# Reading the interface of a minibinder against an Agromyces polyketide cyclase

The starting design is a three-helix minibinder of 63 residues that lays its first helix along a largely hydrophobic surface of its target, a polyketide cyclase from Agromyces. Every structure and binding outcome here is a computational prediction, and none comes from an experiment.

Target sequence: MLRMARAGSVVSDERRPTMTEIKTTIQIDRPRSEVFAYLTDLRNAPEWSTELLRRTFDGDDVELGTTGVDELRALGRVLVTPWEVTEYLPPESIEIEFGGALSATSHFSFEEAESGASTLMTCVTDLHLRGALLRLLTPLVAMDARRADEAQFRRAKEIIESRATKADARSGDR

Starting binder sequence: MSEEVEALLIALARAGPHLSIGRYKARVRALRENASEDEREAADRMIRVLDEAEREVRRRARR

The two are predicted to dock like this:
Amino acid sequence: MLRMARAGSVVSDERRPTMTEIKTTIQIDRPRSEVFAYLTDLRNAPEWSTELLRRTFDGDDVELGTTGVDELRALGRVLVTPWEVTEYLPPESIEIEFGGALSATSHFSFEEAESGASTLMTCVTDLHLRGALLRLLTPLVAMDARRADEAQFRRAKEIIESRATKADARSGDR
Amino acid sequence: MSEEVEALLIALARAGPHLSIGRYKARVRALRENASEDEREAADRMIRVLDEAEREVRRRARR
């Protein structure tokens, strides 16, 4: 009986959509094409995502349908997460679907700001939490994931902006 | 390793310096109260993982 299931059971969790949304927006003070190129070269991910040991993928370039594998280290273990590019619209957006034990979909969109001198990047991640224990932790997982995204994207901002400074210096040193 | 424990490990790894481990432990312990034997074993494994993660966070904070 549905009312008794709601009152005394978590069995009803199997019937609900279980997407938890995390949205992060950051301004990166470089043109959109530069920001998009850095972030969508998926081999760059370990530079701004410190928990990521290795990212490997099939083929030479990112495109719609590219698949790969991430390796993460946690507490002496190496954890493996498969992924697929499910949207690729340069220089405007990329979407990646992550599988494995903690599945998620991350959609990145890039808008011009400051008359094209800057980029407003928005990442929307939908977390797919399964199992009674993990679902109970949803608010904490979402909060910590948002904080991690903010930190990682701040790192990406710093790298992208500093690369422009280095490129300018090298041109002067010719 | 159960899928739920692996998912927790991935969440902790992606979060980096963890801010909420004590609250995670409190909620997992509350769930254990009415858990089946299988769920209790999974909760116990989660608590051990969270204890280890908490010690790792403390070591990093001292550097």

On binder helix 1, Ala7, Leu9 and Ile10 cover a patch formed by target Leu75, Leu79, Ala101 and Leu102. On helix 2, Arg23, Tyr24, Arg27, Val28 and Leu31 follow the target from Leu136 to Val141, and Tyr24 hydrogen-bonds to target Asp144. Helix 3 adds contacts with target Leu75 and Leu133.

## 1. L19F

Q: How would L19F change the binder's engagement with the target?

A: It strengthens predicted engagement over the starting design. Binder position 19 lies in the loop after helix 1, where leucine and phenylalanine alike only graze target Asp144, so the contacts do not explain the gain. L19F is carried forward.

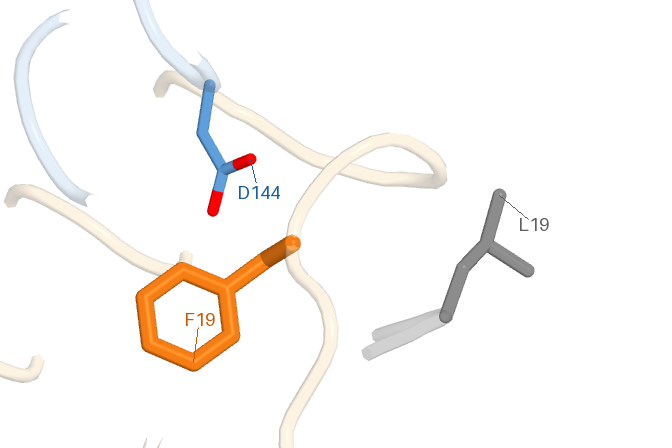
L19F beside target Asp144, with the old binder laid onto the new pose, the old side chain gray, the new one orange and the target blue. Throughout, dashed lines are the polar contacts of just the one model drawn; the text counts only contacts that most of the models share.

## 2. A13Y

Q: Where does the A13Y mutant stand relative to the best design so far?

A: Far behind in predicted binding. Binder Ala13, on helix 1, lightly touches target Glu51, Leu72, Arg73 and Ala74. With tyrosine there, the binder cannot be placed reliably, probably because the space is too small for a ring.

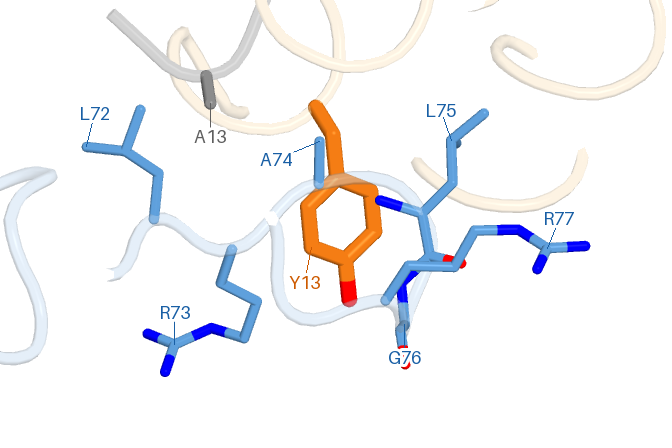
A13Y overlaid on the earlier pose, with target Leu72 through Arg77.

## 3. E52Y

Q: Is E52Y likely to make the binder stickier toward the target?

A: No, it is predicted to be less sticky. Binder Glu52, on helix 3, only brushes target Leu75, whereas tyrosine rests against it. That closer contact does not explain the decline, though losing a charge that suits the binder's surface might.

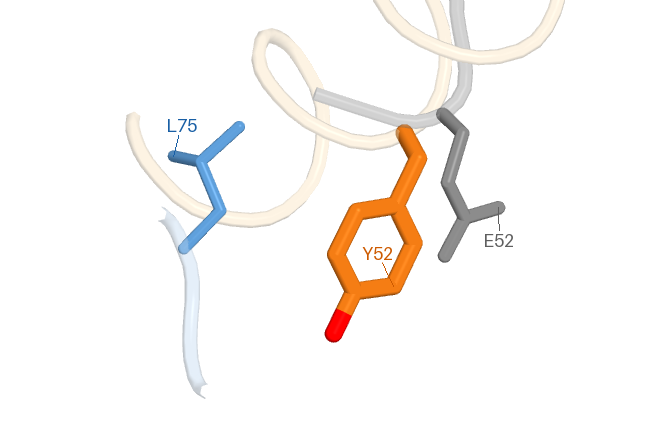
E52Y beside target Leu75.

## 4. R14Y

Q: Does R14Y raise binding?

A: It doesn't; it lowers predicted binding. Binder Arg14, on helix 1, forms a salt bridge with target Asp70 and leans on target Leu72. Tyrosine keeps the leucine contact but has no charge to offer the aspartate. Binder Arg60 gains packing and a backbone hydrogen bond at target Gly76, apparently too little to compensate.

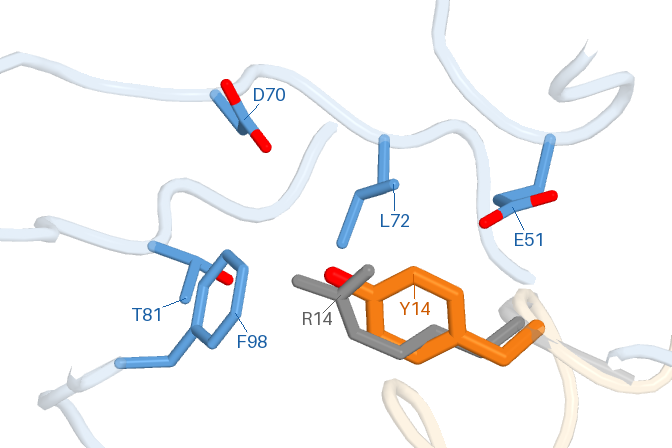
R14Y among target Glu51, Asp70, Leu72, Thr81 and Phe98.

## 5. E4W

Q: What would E4W do to engagement with the target?

A: It greatly weakens predicted engagement. Binder Glu4, early in helix 1, lies against target Gly131 and Leu133 and hydrogen-bonds to the backbone of Ala132 and Leu133. The mutant has no dependable bound model. A carboxylate suits the exposed backbone amides at the start of a helix, a role tryptophan probably cannot fill.

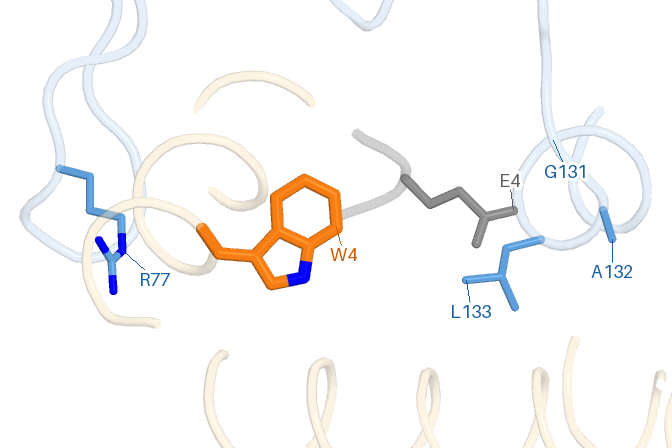
E4W overlaid on the earlier pose, with target Arg77, Gly131, Ala132 and Leu133.

## 6. L8A

Q: How does L8A compare with the best design so far?

A: It falls far behind in predicted binding, and its placement is uncertain. Binder Leu8, on helix 1, makes only glancing contact with target Leu134, too little to explain the loss. The leucine may instead help hold the binder's helices together.

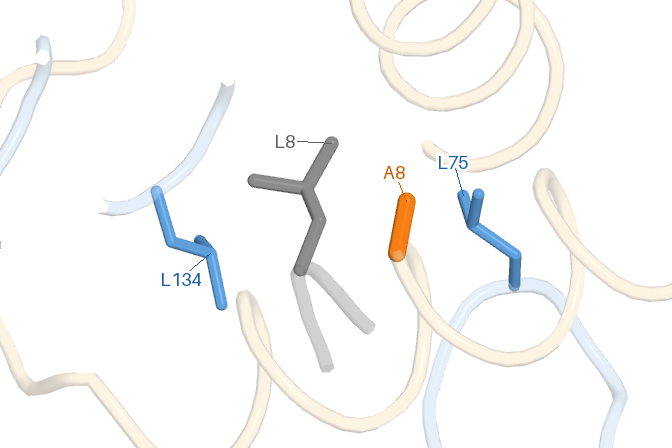
L8A overlaid on the earlier pose, with target Leu75 and Leu134.

## 7. R23L

Q: Is R23L likely to make the binder stickier?

A: No, it is predicted to be far less sticky. Binder Arg23, on helix 2, forms a salt bridge with target Asp144 but also sits near the positive charge of target Arg147. Leucine would remove both attraction and repulsion, and no convincing complex emerges. A long, charged side chain seems to suit this spot despite the nearby arginine.

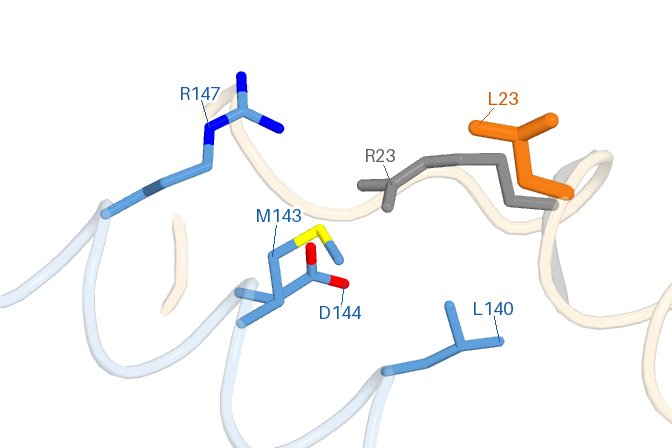
R23L overlaid on the earlier pose, with target Leu140, Met143, Asp144 and Arg147.

## 8. A13I

Q: Does A13I raise binding?

A: It doesn't; predicted binding drops sharply. Binder Ala13 just reaches target Glu51 and Leu72 through Ala74, while the isoleucine mutant finds no clear seat on the target. Since tyrosine fares similarly, size is the likely problem, whether the side chain is aromatic or aliphatic.

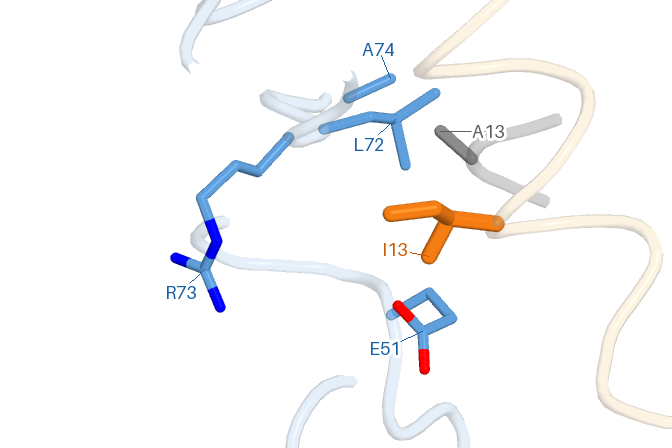
A13I overlaid on the earlier pose, with target Glu51, Leu72, Arg73 and Ala74.

## 9. A43F

Q: How would A43F change engagement?

A: It greatly weakens predicted engagement. Binder Ala43, on helix 3, skims target Leu133. Phenylalanine is chemically a good partner for leucine, yet the mutant cannot be positioned with confidence. The ring may crowd the interface or the binder's own helices.

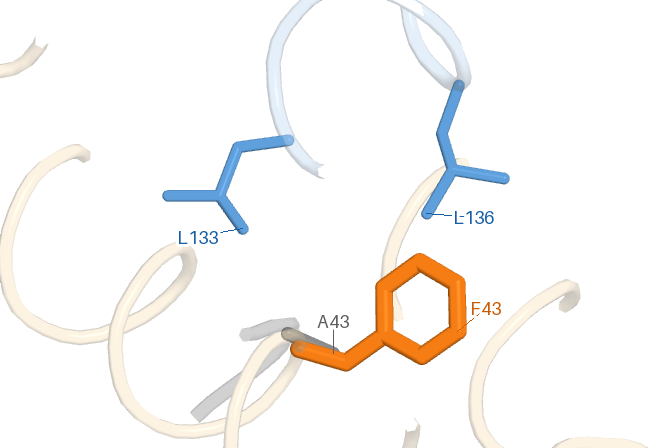
A43F overlaid on the earlier pose, with target Leu133 and Leu136.

## 10. H18M

Q: Where does H18M stand against the best design so far?

A: Far behind in predicted binding. Binder His18, in the loop after helix 1, rests against target Arg147 and Ala148. Methionine leaves the bound arrangement unresolved, which suggests that a flexible, nonpolar chain cannot replace the flat, polar ring.

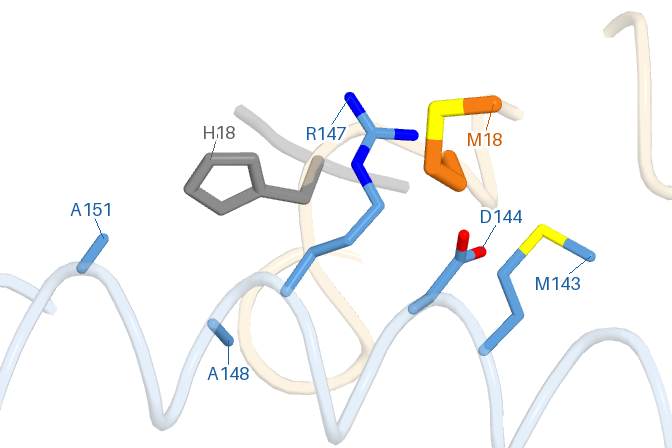
H18M overlaid on the earlier pose, with target Met143, Asp144, Arg147, Ala148 and Ala151.

## 11. Y24H

Q: Is Y24H likely to make the binder stickier?

A: Yes, it is predicted to be much stickier. Binder Tyr24, on helix 2, contacts target Leu137, Leu140, Val141 and Asp144, with hydrogen bonds to Asp144 and to the backbone of Leu140 and Val141. Histidine keeps only the packing against Leu140 and Val141 and the bond to Asp144.

Elsewhere, binder Leu9 now reaches target Arg77 and binder Leu12 meets target Ala74 and Leu75, while binder Glu4 loses its bond to the backbone of target Leu133. The smaller ring may let helix 1 settle more snugly while still satisfying the aspartate. Y24H is carried forward alongside L19F.

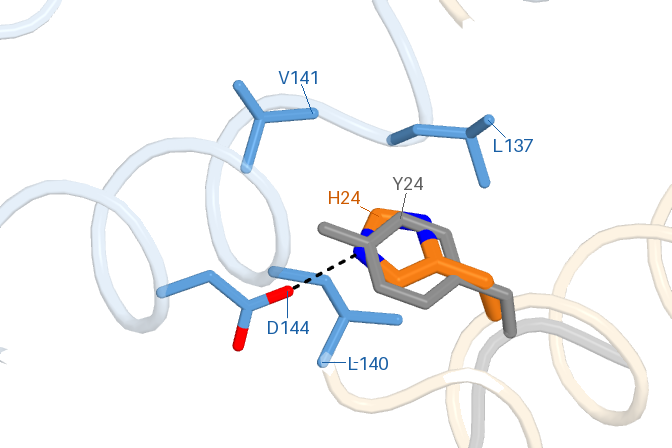
Y24H among target Leu137, Leu140, Val141 and Asp144.

## 12. A11L

Q: Does A11L raise binding?

A: It doesn't; predicted binding is about flat. Binder Ala11, on helix 1, hardly reaches target Leu102 and Val141, and leucine settles against both. Binder Glu4 also gains bonds to the backbone of target Leu133 and Leu134. However, binder Leu12 leaves target Ala74 and Leu75, and binder Ala15 leaves target Asp144. Gains and losses seem to cancel, and the substitution is not kept.

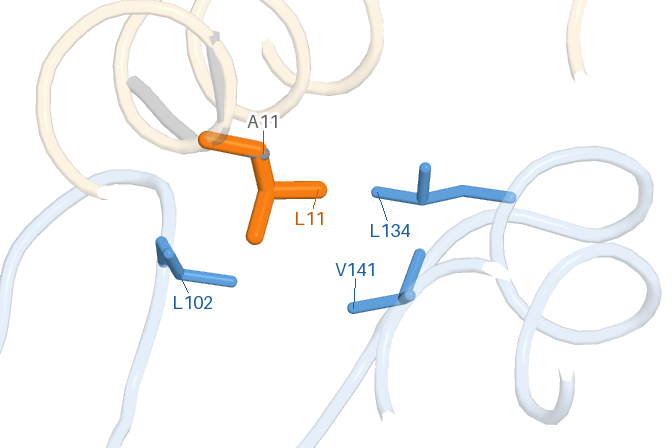
A11L among target Leu102, Leu134 and Val141.

## 13. A15F

Q: How would A15F change engagement?

A: It leaves predicted engagement roughly unchanged. Binder Ala15, on helix 1, touches target Asp144, and phenylalanine extends this to Leu102, Val141, Ala145 and Ala148. Binder Ile10 and Glu56 pick up target Gly100 and Leu75, respectively, while binder Ala7 loses target Leu102 and binder Leu12 loses target Ala74. There appears to be room for the ring but no net benefit, so alanine stays.

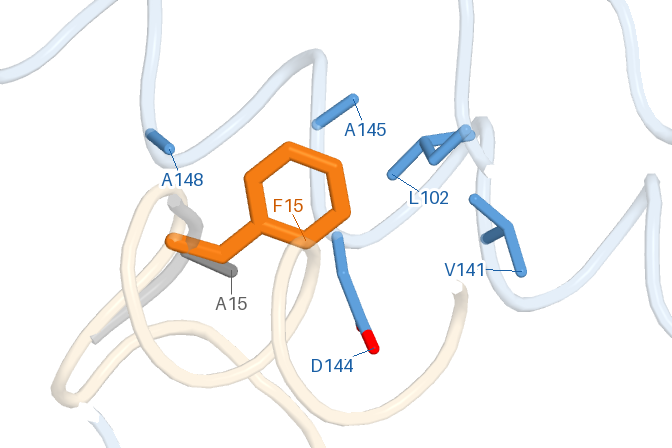
A15F among target Leu102, Val141, Asp144, Ala145 and Ala148.

## 14. L9I

Q: Where does L9I stand relative to the best design so far?

A: Far behind in predicted binding, with no trustworthy placement. Binder Leu9, on helix 1, nestles among target Leu75, Arg77 and Leu79. Isoleucine has the same size but branches closer to the backbone, which may spoil that fit or make the helix less stable.

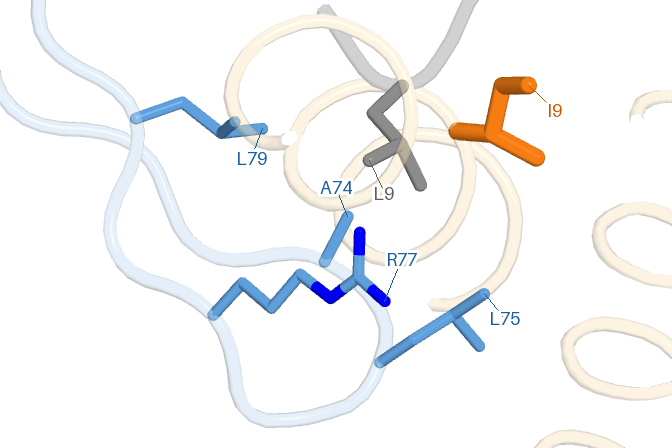
L9I overlaid on the earlier pose, with target Ala74, Leu75, Arg77 and Leu79.

## 15. A42I

Q: Is A42I likely to make the binder stickier?

A: No, it is predicted to be far less sticky. Binder Ala42, on helix 3, now has only slight contact with target Leu133, and isoleucine yields no reliable complex. Together with A43F, this suggests that this part of the helix has little room for bulk.

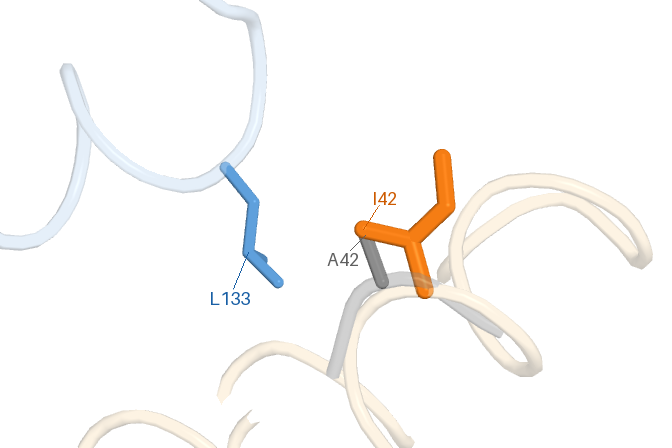
A42I overlaid on the earlier pose, with target Leu133.

## 16. E4Q

Q: Does E4Q raise binding?

A: It doesn't; predicted binding falls steeply, and the binder's position becomes uncertain. In the best design so far, binder Glu4 only skirts target Arg130 through Leu134. Glutamine keeps nearly the same shape but, like tryptophan, lacks the negative charge. That charge may matter near target Arg130 and the start of the adjoining helix, even without close contact.

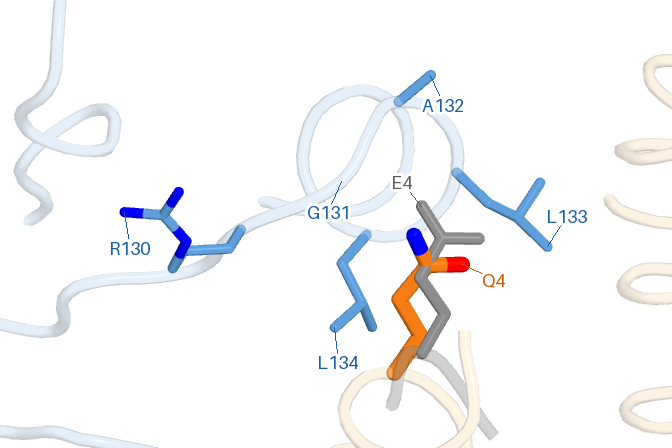
E4Q beside target Arg130 through Leu134.

## 17. V49A

Q: What would V49A do to engagement?

A: It leaves predicted engagement about the same. At binder position 49, on helix 3, valine and alanine both merely graze target Leu75. Binder Met1 gains target Arg77 and binder Arg14 gains target Phe98, while binder Leu9 loses target Arg77 and Leu79 and binder Leu12 loses target Ala74. These shifts appear to balance, and valine stays.

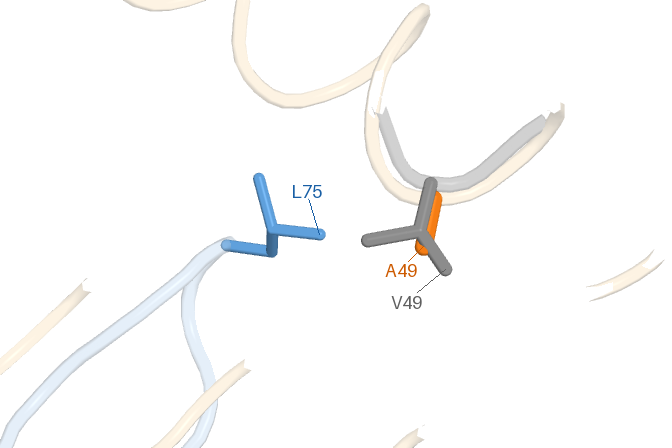
V49A beside target Leu75.

## 18. R23L with His24 present

Q: With His24 now in the binder, where does R23L stand against the best design so far?

A: Far behind in predicted binding, again without a credible bound arrangement. Here binder Arg23 lies against target Leu140 and near Arg147, with no salt bridge to Asp144. Loss of that bridge therefore cannot explain both R23L results. Arginine's reach or its broader electrostatic effect may matter, but the contacts do not settle it.

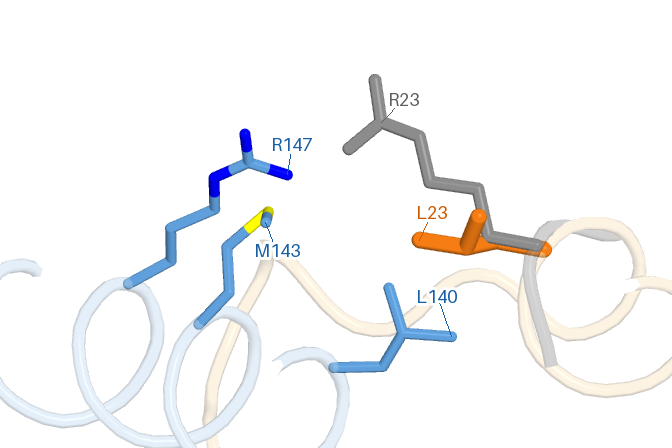
R23L overlaid on the earlier pose, with target Leu140, Met143 and Arg147.

## The resulting design

The best design overall carries L19F and Y24H. It is predicted to bind far better than the starting design, and its interface is modelled with confidence.

Final binder sequence: MSEEVEALLIALARAGPHFSIGRHKARVRALRENASEDEREAADRMIRVLDEAEREVRRRARR

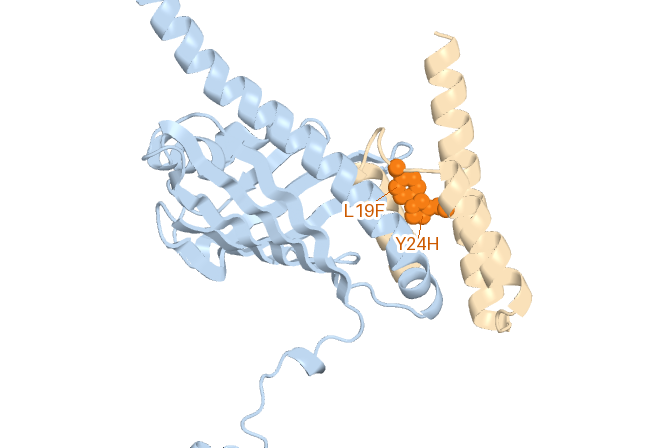
The whole final complex, with the target pale blue, the binder pale orange and the L19F and Y24H side chains as orange spheres.

## What this target wants from a binder

The predictions favor a hydrophobic face on binder helix 1, with Ala7, Leu9, Ile10 and Leu12 covering target Leu75, Leu79 and Leu102. Shape seems to count, since even isoleucine cannot replace Leu9. Binder Arg27, Val28, Leu31 and Met46 cover the target's other leucine patch, from Leu133 to Leu140, though these positions are untested.

Around those patches, the predictions favor particular polar groups on the binder: a negative charge at position 4, Arg14 paired with target Asp70, His18 against target Arg147 and Ala148, and arginine at 23. Target Asp144 takes hydrogen bonds from binder Ser20 and His24. Histidine is strongly preferred to tyrosine at binder position 24, and phenylalanine is preferred to leucine at 19 despite little direct contact.

The predictions argue against bulk at binder positions 13, 42 and 43, against trimming Leu8, and against replacing the charged residues at 4, 14, 23 and 52 with the neutral ones tried. Larger side chains at 11 and 15 and a smaller one at 49 are tolerated without predicted gain. Added contact at any position is best weighed against what it displaces across the rest of the interface.